# Designing a minibinder against a Limnohabitans universal stress protein

The target, a universal stress protein from an unclassified Limnohabitans: MTMFKKILVPTDGSDTSKKAVATALQLALERKSQVRLIHAIDELAYVSSHEYAGEMVGYAREYGAKILAEGLEFMKSMGVEGDTKLIDFAGARLGDTVADEALSWGADLIVLGTHGRRGIGRFLLGSGAEQVTRLAPVPVLMVRNPEAKDS

The starting binder, 74 residues long: MSKEKLIAEAKIAKELFEFFKAQGWAVHPAGYDKGDPDDPTIILTVYPADDDDEDDEEEFEAFEEEVDRRLERQ

Modelled complex:
Amino acid sequence: MTMFKKILVPTDGSDTSKKAVATALQLALERKSQVRLIHAIDELAYVSSHEYAGEMVGYAREYGAKILAEGLEFMKSMGVEGDTKLIDFAGARLGDTVADEALSWGADLIVLGTHGRRGIGRFLLGSGAEQVTRLAPVPVLMVRNPEAKDS
Amino acid sequence: MSKEKLIAEAKIAKELFEFFKAQGWAVHPAGYDKGDPDDPTIILTVYPADDDDEDDEEEFEAFEEEVDRRLERQ
Repeated sequence: MTMFKKILVPTDGSDTSKKAVATALQLALERKSQVRLIHAIDELAYVSSHEYAGEMVGYAREYGAKILAEGLEFMKSMGVEGDTKLIDFAGARLGDTVADEALSWGADLIVLGTHGRRGIGRFLLGSGAEQVTRLAPVPVLMVRNPEAKDS
Repeated sequence: MSKEKLIAEAKIAKELFEFFKAQGWAVHPAGYDKGDPDDPTIILTVYPADDDDEDDEEEFEAFEEEVDRRLERQ
């Protein structure tokens, strides 16, 4: 029996987050853990632009649902047990939102990609991984892109 | 934070270290300080290793020693 049975994986559909998802799924397959993929939207950020807020929230929800559907399909194809959840954190801090989800679902581990914002899908918060790790109530595994173009 | 939580998190970190080292990956402990010294979070960074990642075993041993020191203070 592994020490981490439930793995929470925030994802934004970027290449970096997809590598983190793949790594989490490989780990979960080996350890027979469950995975929950989450995508978080700050709907209030769109309200601050007020002019097209309703349409932009709709697009964000559709995009998030598509990311999660693709991730679920990948998870099932690998034989990993799990589900997905789309979360609106309504102007709260993203790190608190991920922490609350980890606690309520009972996650033992959070898996994140590093440099997920480099190409800038502003997926969790440009520096969202730092906020999530700072507020996480459980260990965090950060997966870095193996192609370090910055060296 | 309770001693039980810190022990459990340290065991998770050890399991992850062993899993990824067996895959030929680098494993770097990255701080467990949330800005609140009474509620640390264990963080590991992993990626496929190259020739420049030779010291991570020493880093992990130092990390484990720090966890042991915290357990003794609590």

The site combined an open strand edge with a hydrophobic patch beside it. In the binder's second strand, I42, L44 and V46 formed backbone hydrogen bonds with target V140, M142 and R144. The binder's first helix laid I12, L16 and F20 across target M3, F4, T23, L27, L109, P139 and L141, while binder E15 formed a salt bridge with target R31.

All structures and outcomes here were computed, and none has been tested experimentally. Each trial was compared with the parent sequence, meaning the best design up to that point, and every substitution was in the binder.

## Trial 1

E9->I, I12->F, K34->V and L44->I were together predicted to be very harmful. Positions 9 and 34 lost their packing on target P139 and R134, respectively. Binder F12 kept the partners of the old isoleucine, but nearby E15 lost its hydrogen bonds to target T2 and M3, perhaps because the larger ring crowded the target's N-terminus. Binder I44 preserved the strand pairing and added contact with target L141. No single substitution could be blamed.

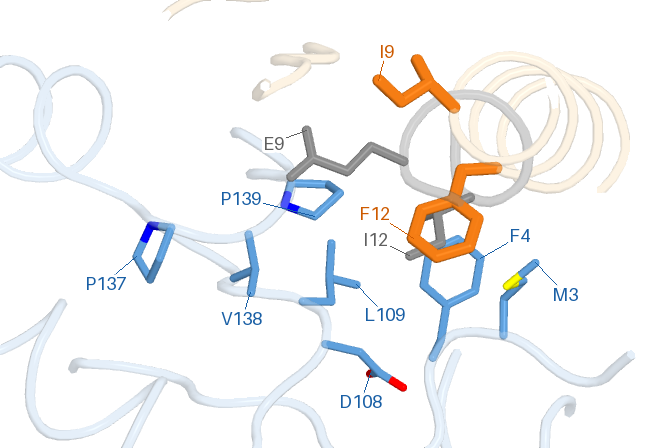
I12->F and E9->I, with old side chains in gray, new ones in orange, and target residues including M3, F4 and P139 in blue. Only one of the repeated predictions is pictured each time, with dashes for its possible hydrogen bonds; the text follows the consensus of the predictions, so the two can differ.

## Trial 2

The prediction for E15->L with I43->R was harmful. Leucine in the first helix packed against target M3 and F4 but could not reproduce the glutamate's hydrogen bonds or its salt bridge to target R31. On the second strand, arginine gained a hydrogen bond to the backbone of target T133, while binder T41 lost one to target A136. Either substitution could have carried the cost.

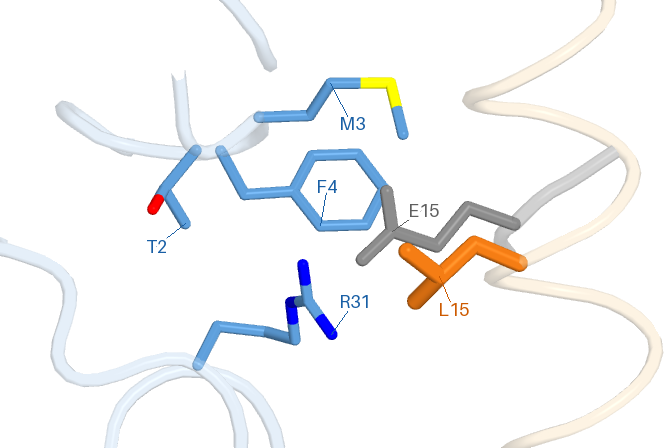
E15->L beside target T2, M3, F4 and R31.

## Trial 3

I43->N alone was predicted to be harmful. Isoleucine had rested on target T133, whereas asparagine lay against target V140 and hydrogen bonded to its backbone. Binder E15 also lost its hold on target T2 and M3. Both polar replacements at position 43 had now added a hydrogen bond in a poorer design, suggesting that this spot preferred a nonpolar side chain. A polar group gives up water to enter an interface, and a new bond may not repay that.

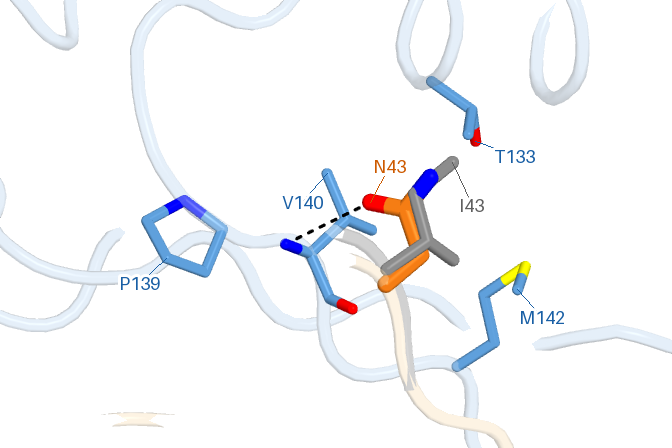
I43->N among target T133, P139, V140 and M142.

## Trial 4

Combining F19->Y with P40->V was predicted to be helpful, and both entered the parent sequence. Tyrosine sat against target L27 and E30 as phenylalanine had, and its hydroxyl may have suited that partly polar rim. Position 40 had no lasting target contact either way, although valine generally fits a strand better than proline does. Binder Y32 also began packing against target R134. The contacts did not reveal which substitution mattered.

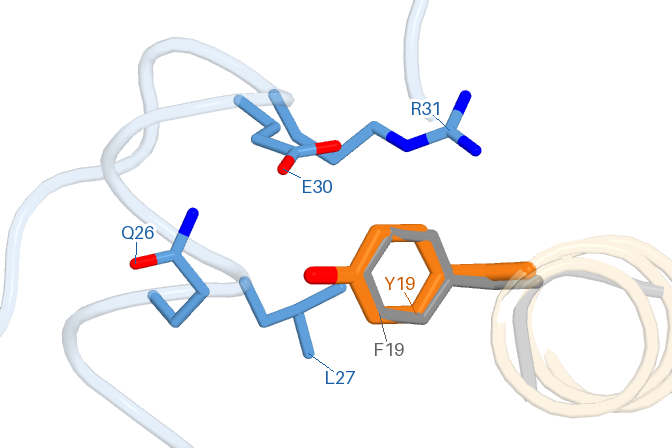
F19->Y next to target Q26, L27, E30 and R31.

## Trial 5

F20->W and P48->R came out as strongly harmful in the prediction. Binder F20 had bridged target T23 in a helix and L141 in the edge strand. Tryptophan kept the first contact but traded the second for target Q26, possibly because it was too large for the gap. In the loop after the binder's second strand, arginine only grazed target P146, where proline had packed.

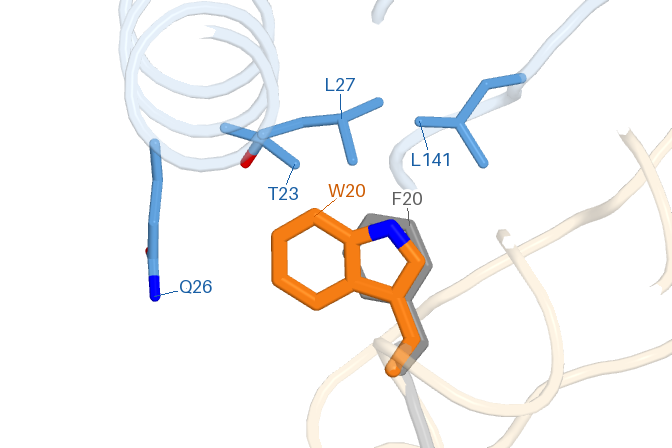
F20->W with target T23, Q26, L27 and L141.

## Trial 6

Y32->V, in the first strand, was predicted to be harmless but brought no gain, so it was not kept. Tyrosine had packed against target R134 and hydrogen bonded to it, while valine made no consistent target contact. That interaction therefore appeared dispensable.

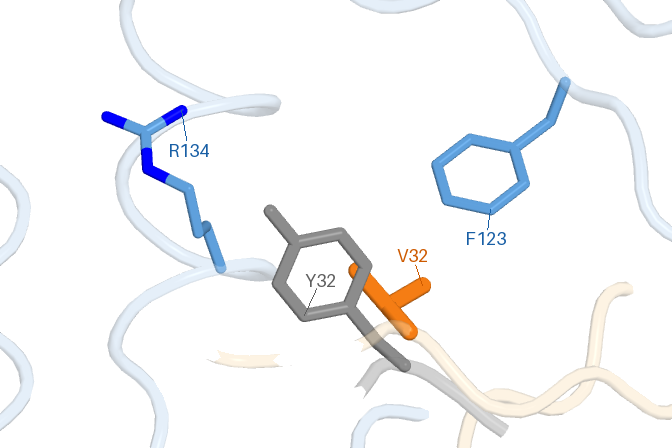
Y32->V near target F123 and R134.

## Trial 7

Two second-strand substitutions, I42->T and V46->L, were predicted to be harmful as a pair. Both retained their backbone hydrogen bonds. Threonine added contact with target P139, and leucine still lay on target L141 and V143, but binder W25 came away from target T23. The longer leucine may have disturbed that corner, or threonine may have weakened the binder's own hydrophobic packing. The contacts alone explained little.

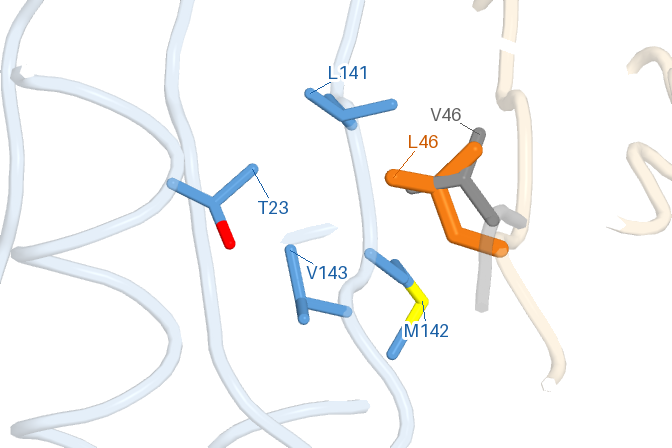
V46->L with target T23, L141, M142 and V143.

## Trial 8

With K11->Y and L16->N, the predicted effect was severely harmful. The variant could not be placed reliably on the target, so its contacts were unknown. In the parent sequence, K11 had touched target M3, and L16 had nestled among target F4, L27 and L109. Putting a polar amide into that hydrophobic cluster was the likelier cause, although it was not tested separately.

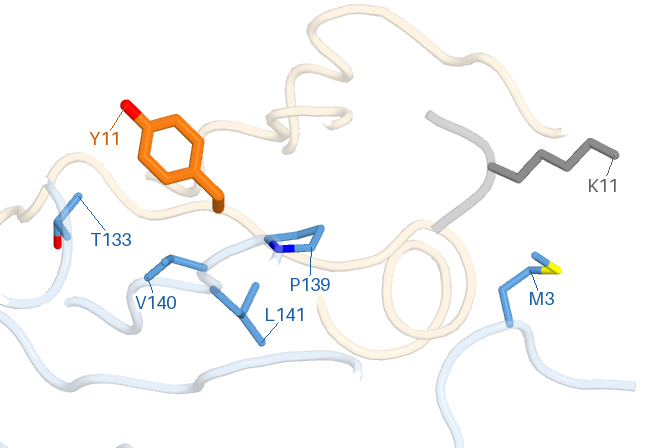
K11->Y, with the variant overlaid on the earlier design's pose, and target M3, T133, P139, V140 and L141.

## Trial 9

The single substitution E9->H was predicted to be helpful and was carried forward. Like glutamate, histidine packed from the first helix onto target P139, and binder K5 lost a hydrogen bond to the backbone of target P137. No new contact accounted for the gain. A plausible reading was that a mostly neutral ring suited the nonpolar proline surface better than a carboxylate did.

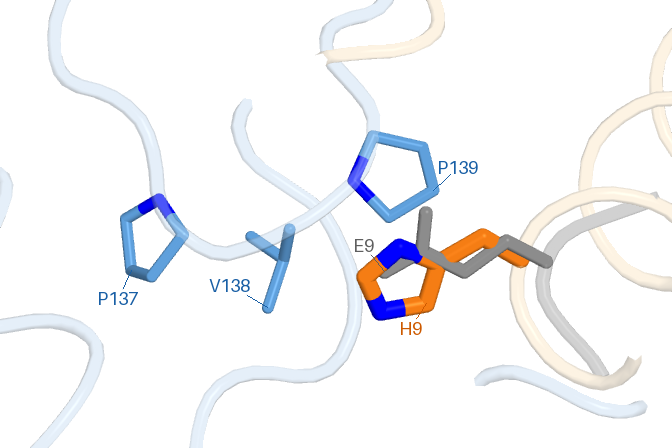
E9->H beside target P137, V138 and P139.

## Trial 10

Y32->M plus Y47->P was predicted to be very harmful. Position 32 lost contact with target R134, position 47 lost contact with target R144, and the binder shifted on the target. Because valine had been tolerated at position 32, suspicion fell on the proline. It removed an aromatic side chain and constrained the backbone directly beside binder V46, one of the strand-pairing residues.

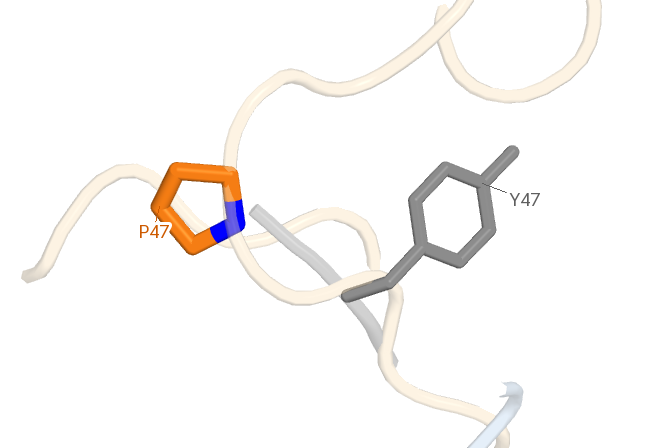
Y47->P, with the old binder overlaid on the new pose and no target residue near enough to draw.

## Trial 11

K11->Q, G31->F, D38->N and I43->V were jointly predicted to be helpful, and all four joined the parent sequence. Binder I43 had by now only brushed target T133, V140 and M142, whereas valine settled against V140, consistent with a nonpolar preference there. Glutamine kept the contact with target M3, and positions 31 and 38 made no stable target contact before or after. Elsewhere, binder H9 reached target V138, and binder T41 gained a hydrogen bond to the backbone of target T133. Credit belonged to the set as a whole.

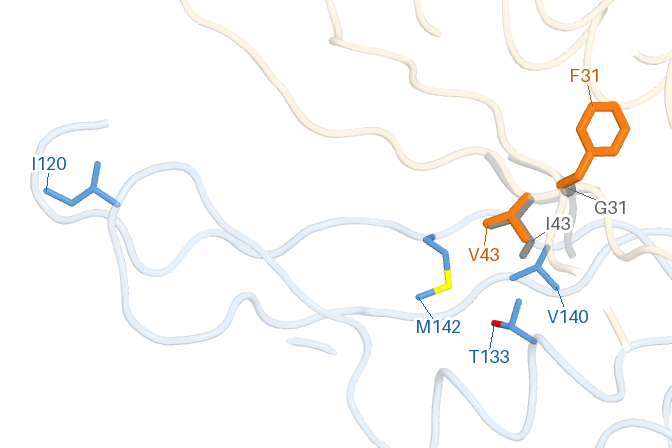
I43->V and G31->F with target I120, T133, V140 and M142.

## Trial 12

E15->Q was neutral in the prediction, and glutamate stayed. Glutamine gave up the salt bridge with target R31 and the packing on target F4, but hydrogen bonded to the backbone of target M1 and M3. A negative charge thus seemed optional, at least when other polar contacts remained.

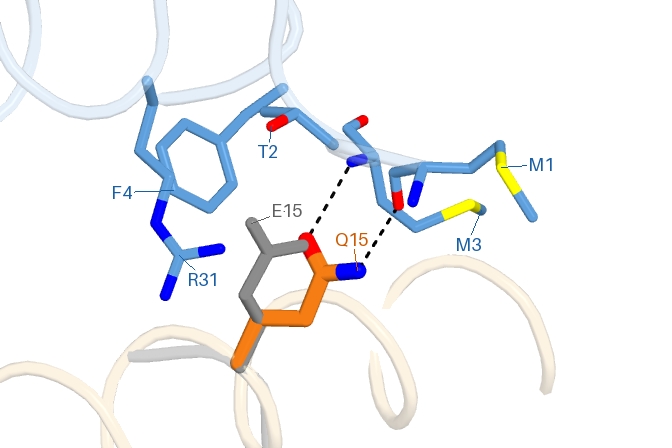
E15->Q among target M1, T2, M3, F4 and R31.

## Trial 13

Y32->I with F63->W was predicted to be harmless, without enough benefit to be retained. In this parent sequence, Y32 lay against target L125 and T133, and isoleucine met target I120 and R134 instead. Position 63, in the second helix, had no persistent target contact with either ring. Once again, the particular partners of position 32 appeared to matter little.

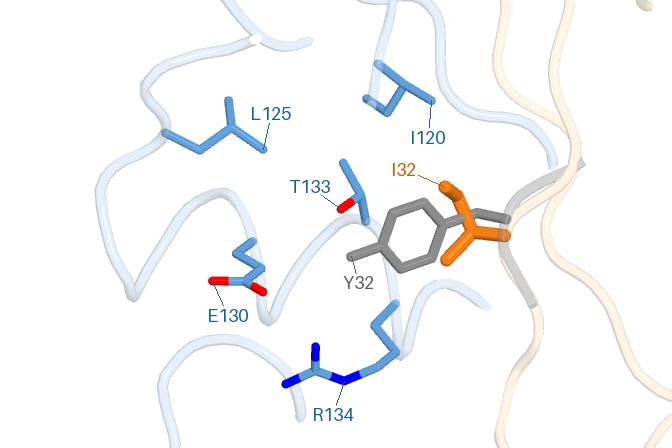
Y32->I near target I120, L125, T133 and R134.

## Trial 14

For I12->W, F20->L, V46->I and Y47->F, the combined prediction was strongly harmful. The strand substitutions looked conservative: binder I46 kept the valine's contacts, and F47 held target R144 while adding target F123. The helix changed more. Tryptophan lost target F4 and met the charged D108, while leucine lost target T23 and scarcely reached L141. Poorer filling of the hydrophobic patch was the most likely explanation.

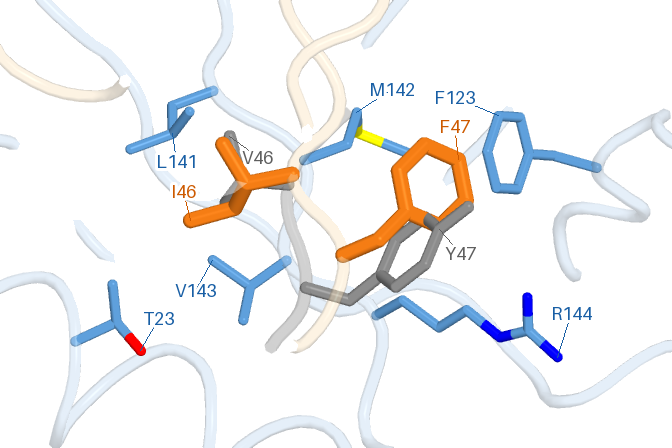
V46->I and Y47->F with target T23, F123, L141, V143 and R144.

## Trial 15

E15->D was predicted to be harmless and left the parent sequence unchanged. The shorter acid kept the salt bridge to target R31 and packed against target M3, but lost the hydrogen bonds to the target's N-terminus. Taken with the glutamine result, this suggested that either kind of polar contact could suffice.

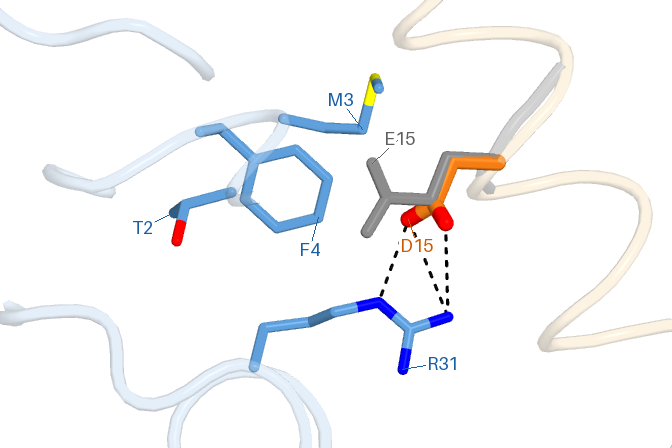
E15->D beside target T2, M3, F4 and R31.

## Trial 16

L44->E made essentially no predicted difference and was not adopted. Both residues hydrogen bonded to target V140 and M142 through the backbone, and neither side chain packed consistently on the target. That probably explained why a charge was tolerated in the middle of the paired strand.

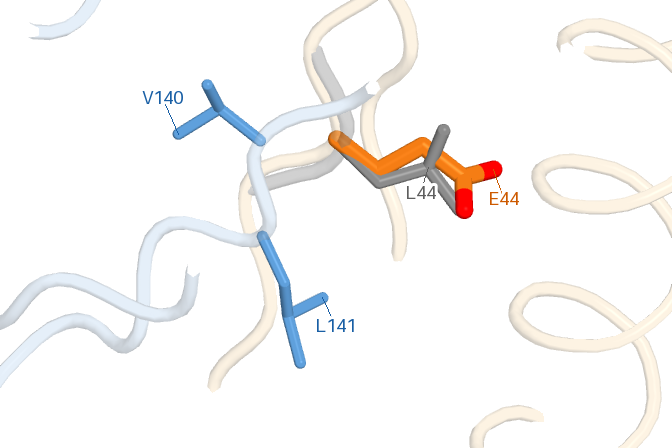
L44->E opposite target V140 and L141.

## Trial 17

The prediction for L44->V was harmless, with no advantage over leucine, which remained. Valine preserved the backbone pairing and added packing on target L141. Binder L16 exchanged target L27 for L141, and binder E15 lost its salt bridge. These changes may have offset one another or simply been minor.

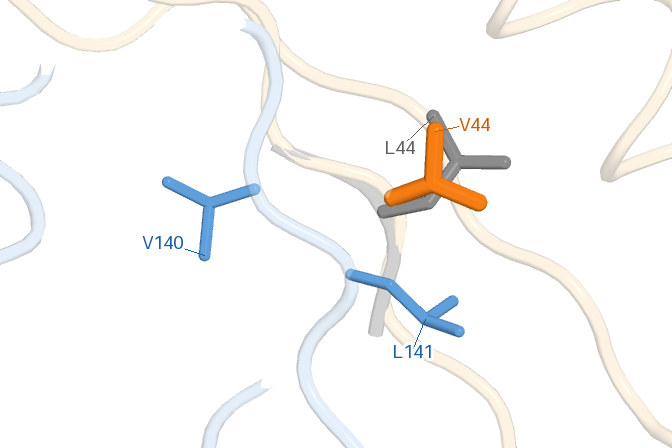
L44->V opposite target V140 and L141.

## Trial 18

Together, I12->T, E15->S, V46->Y and Y47->P were predicted to be very harmful. Threonine lost target M3, and serine lost the salt bridge and N-terminal hydrogen bonds. Tyrosine kept the backbone pairing at position 46 but no longer packed on target L141 and V143, while binder F20 and W25 both left target T23. New backbone hydrogen bonds from binder P47 and P48 to target R144 did not rescue the design. The widespread loss of packing probably outweighed them.

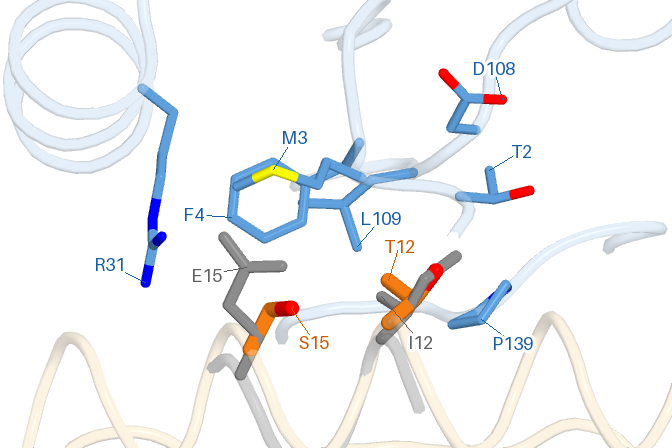
E15->S and I12->T with target residues including M3, F4, R31 and P139.

## The final design and what the target wants

The best design came from trial 11: MSKEKLIAHAQIAKELFEYFKAQGWAVHPAFYDKGDPNDVTIVLTVYPADDDDEDDEEEFEAFEEEVDRRLERQ

It carried E9->H, K11->Q, F19->Y, G31->F, D38->N, P40->V and I43->V. It was predicted to be far better than the starting binder, with a confidently modelled interface.

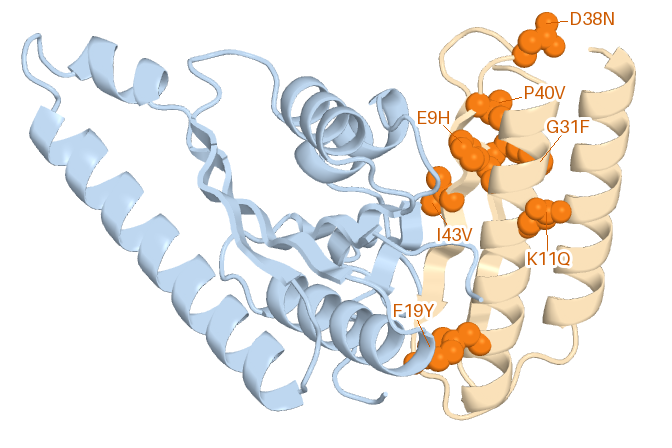
The whole final complex, with the target in pale blue, the binder in pale orange, and side chains that differ from the start as orange spheres.

The predictions favored a binder that paired positions 42, 44 and 46 with the backbone of target V140, M142 and R144 and covered the neighboring hydrophobic patch with closely fitted side chains. That meant aliphatic I12, L16 and V46 and aromatic F20. Every trial that changed one of those four fared worse, although each included other substitutions.

Around that core, the predictions favored histidine at binder position 9 against target P139, a small nonpolar residue at 43, and an acid or amide at 15 that could reach target R31 or the target's N-terminus. Tyrosines at 19 and 47 covered the rim in the best design, though their individual value was not isolated. Positions 32 and 44 tolerated several replacements.

The predictions argued against polar residues at 43 and probably 16, bulky rings at 12 or 46, resizing F20, and proline at 47, with most of these warnings drawn from combined substitutions. They gave no support to trading well-fitted hydrophobic packing for an extra hydrogen bond.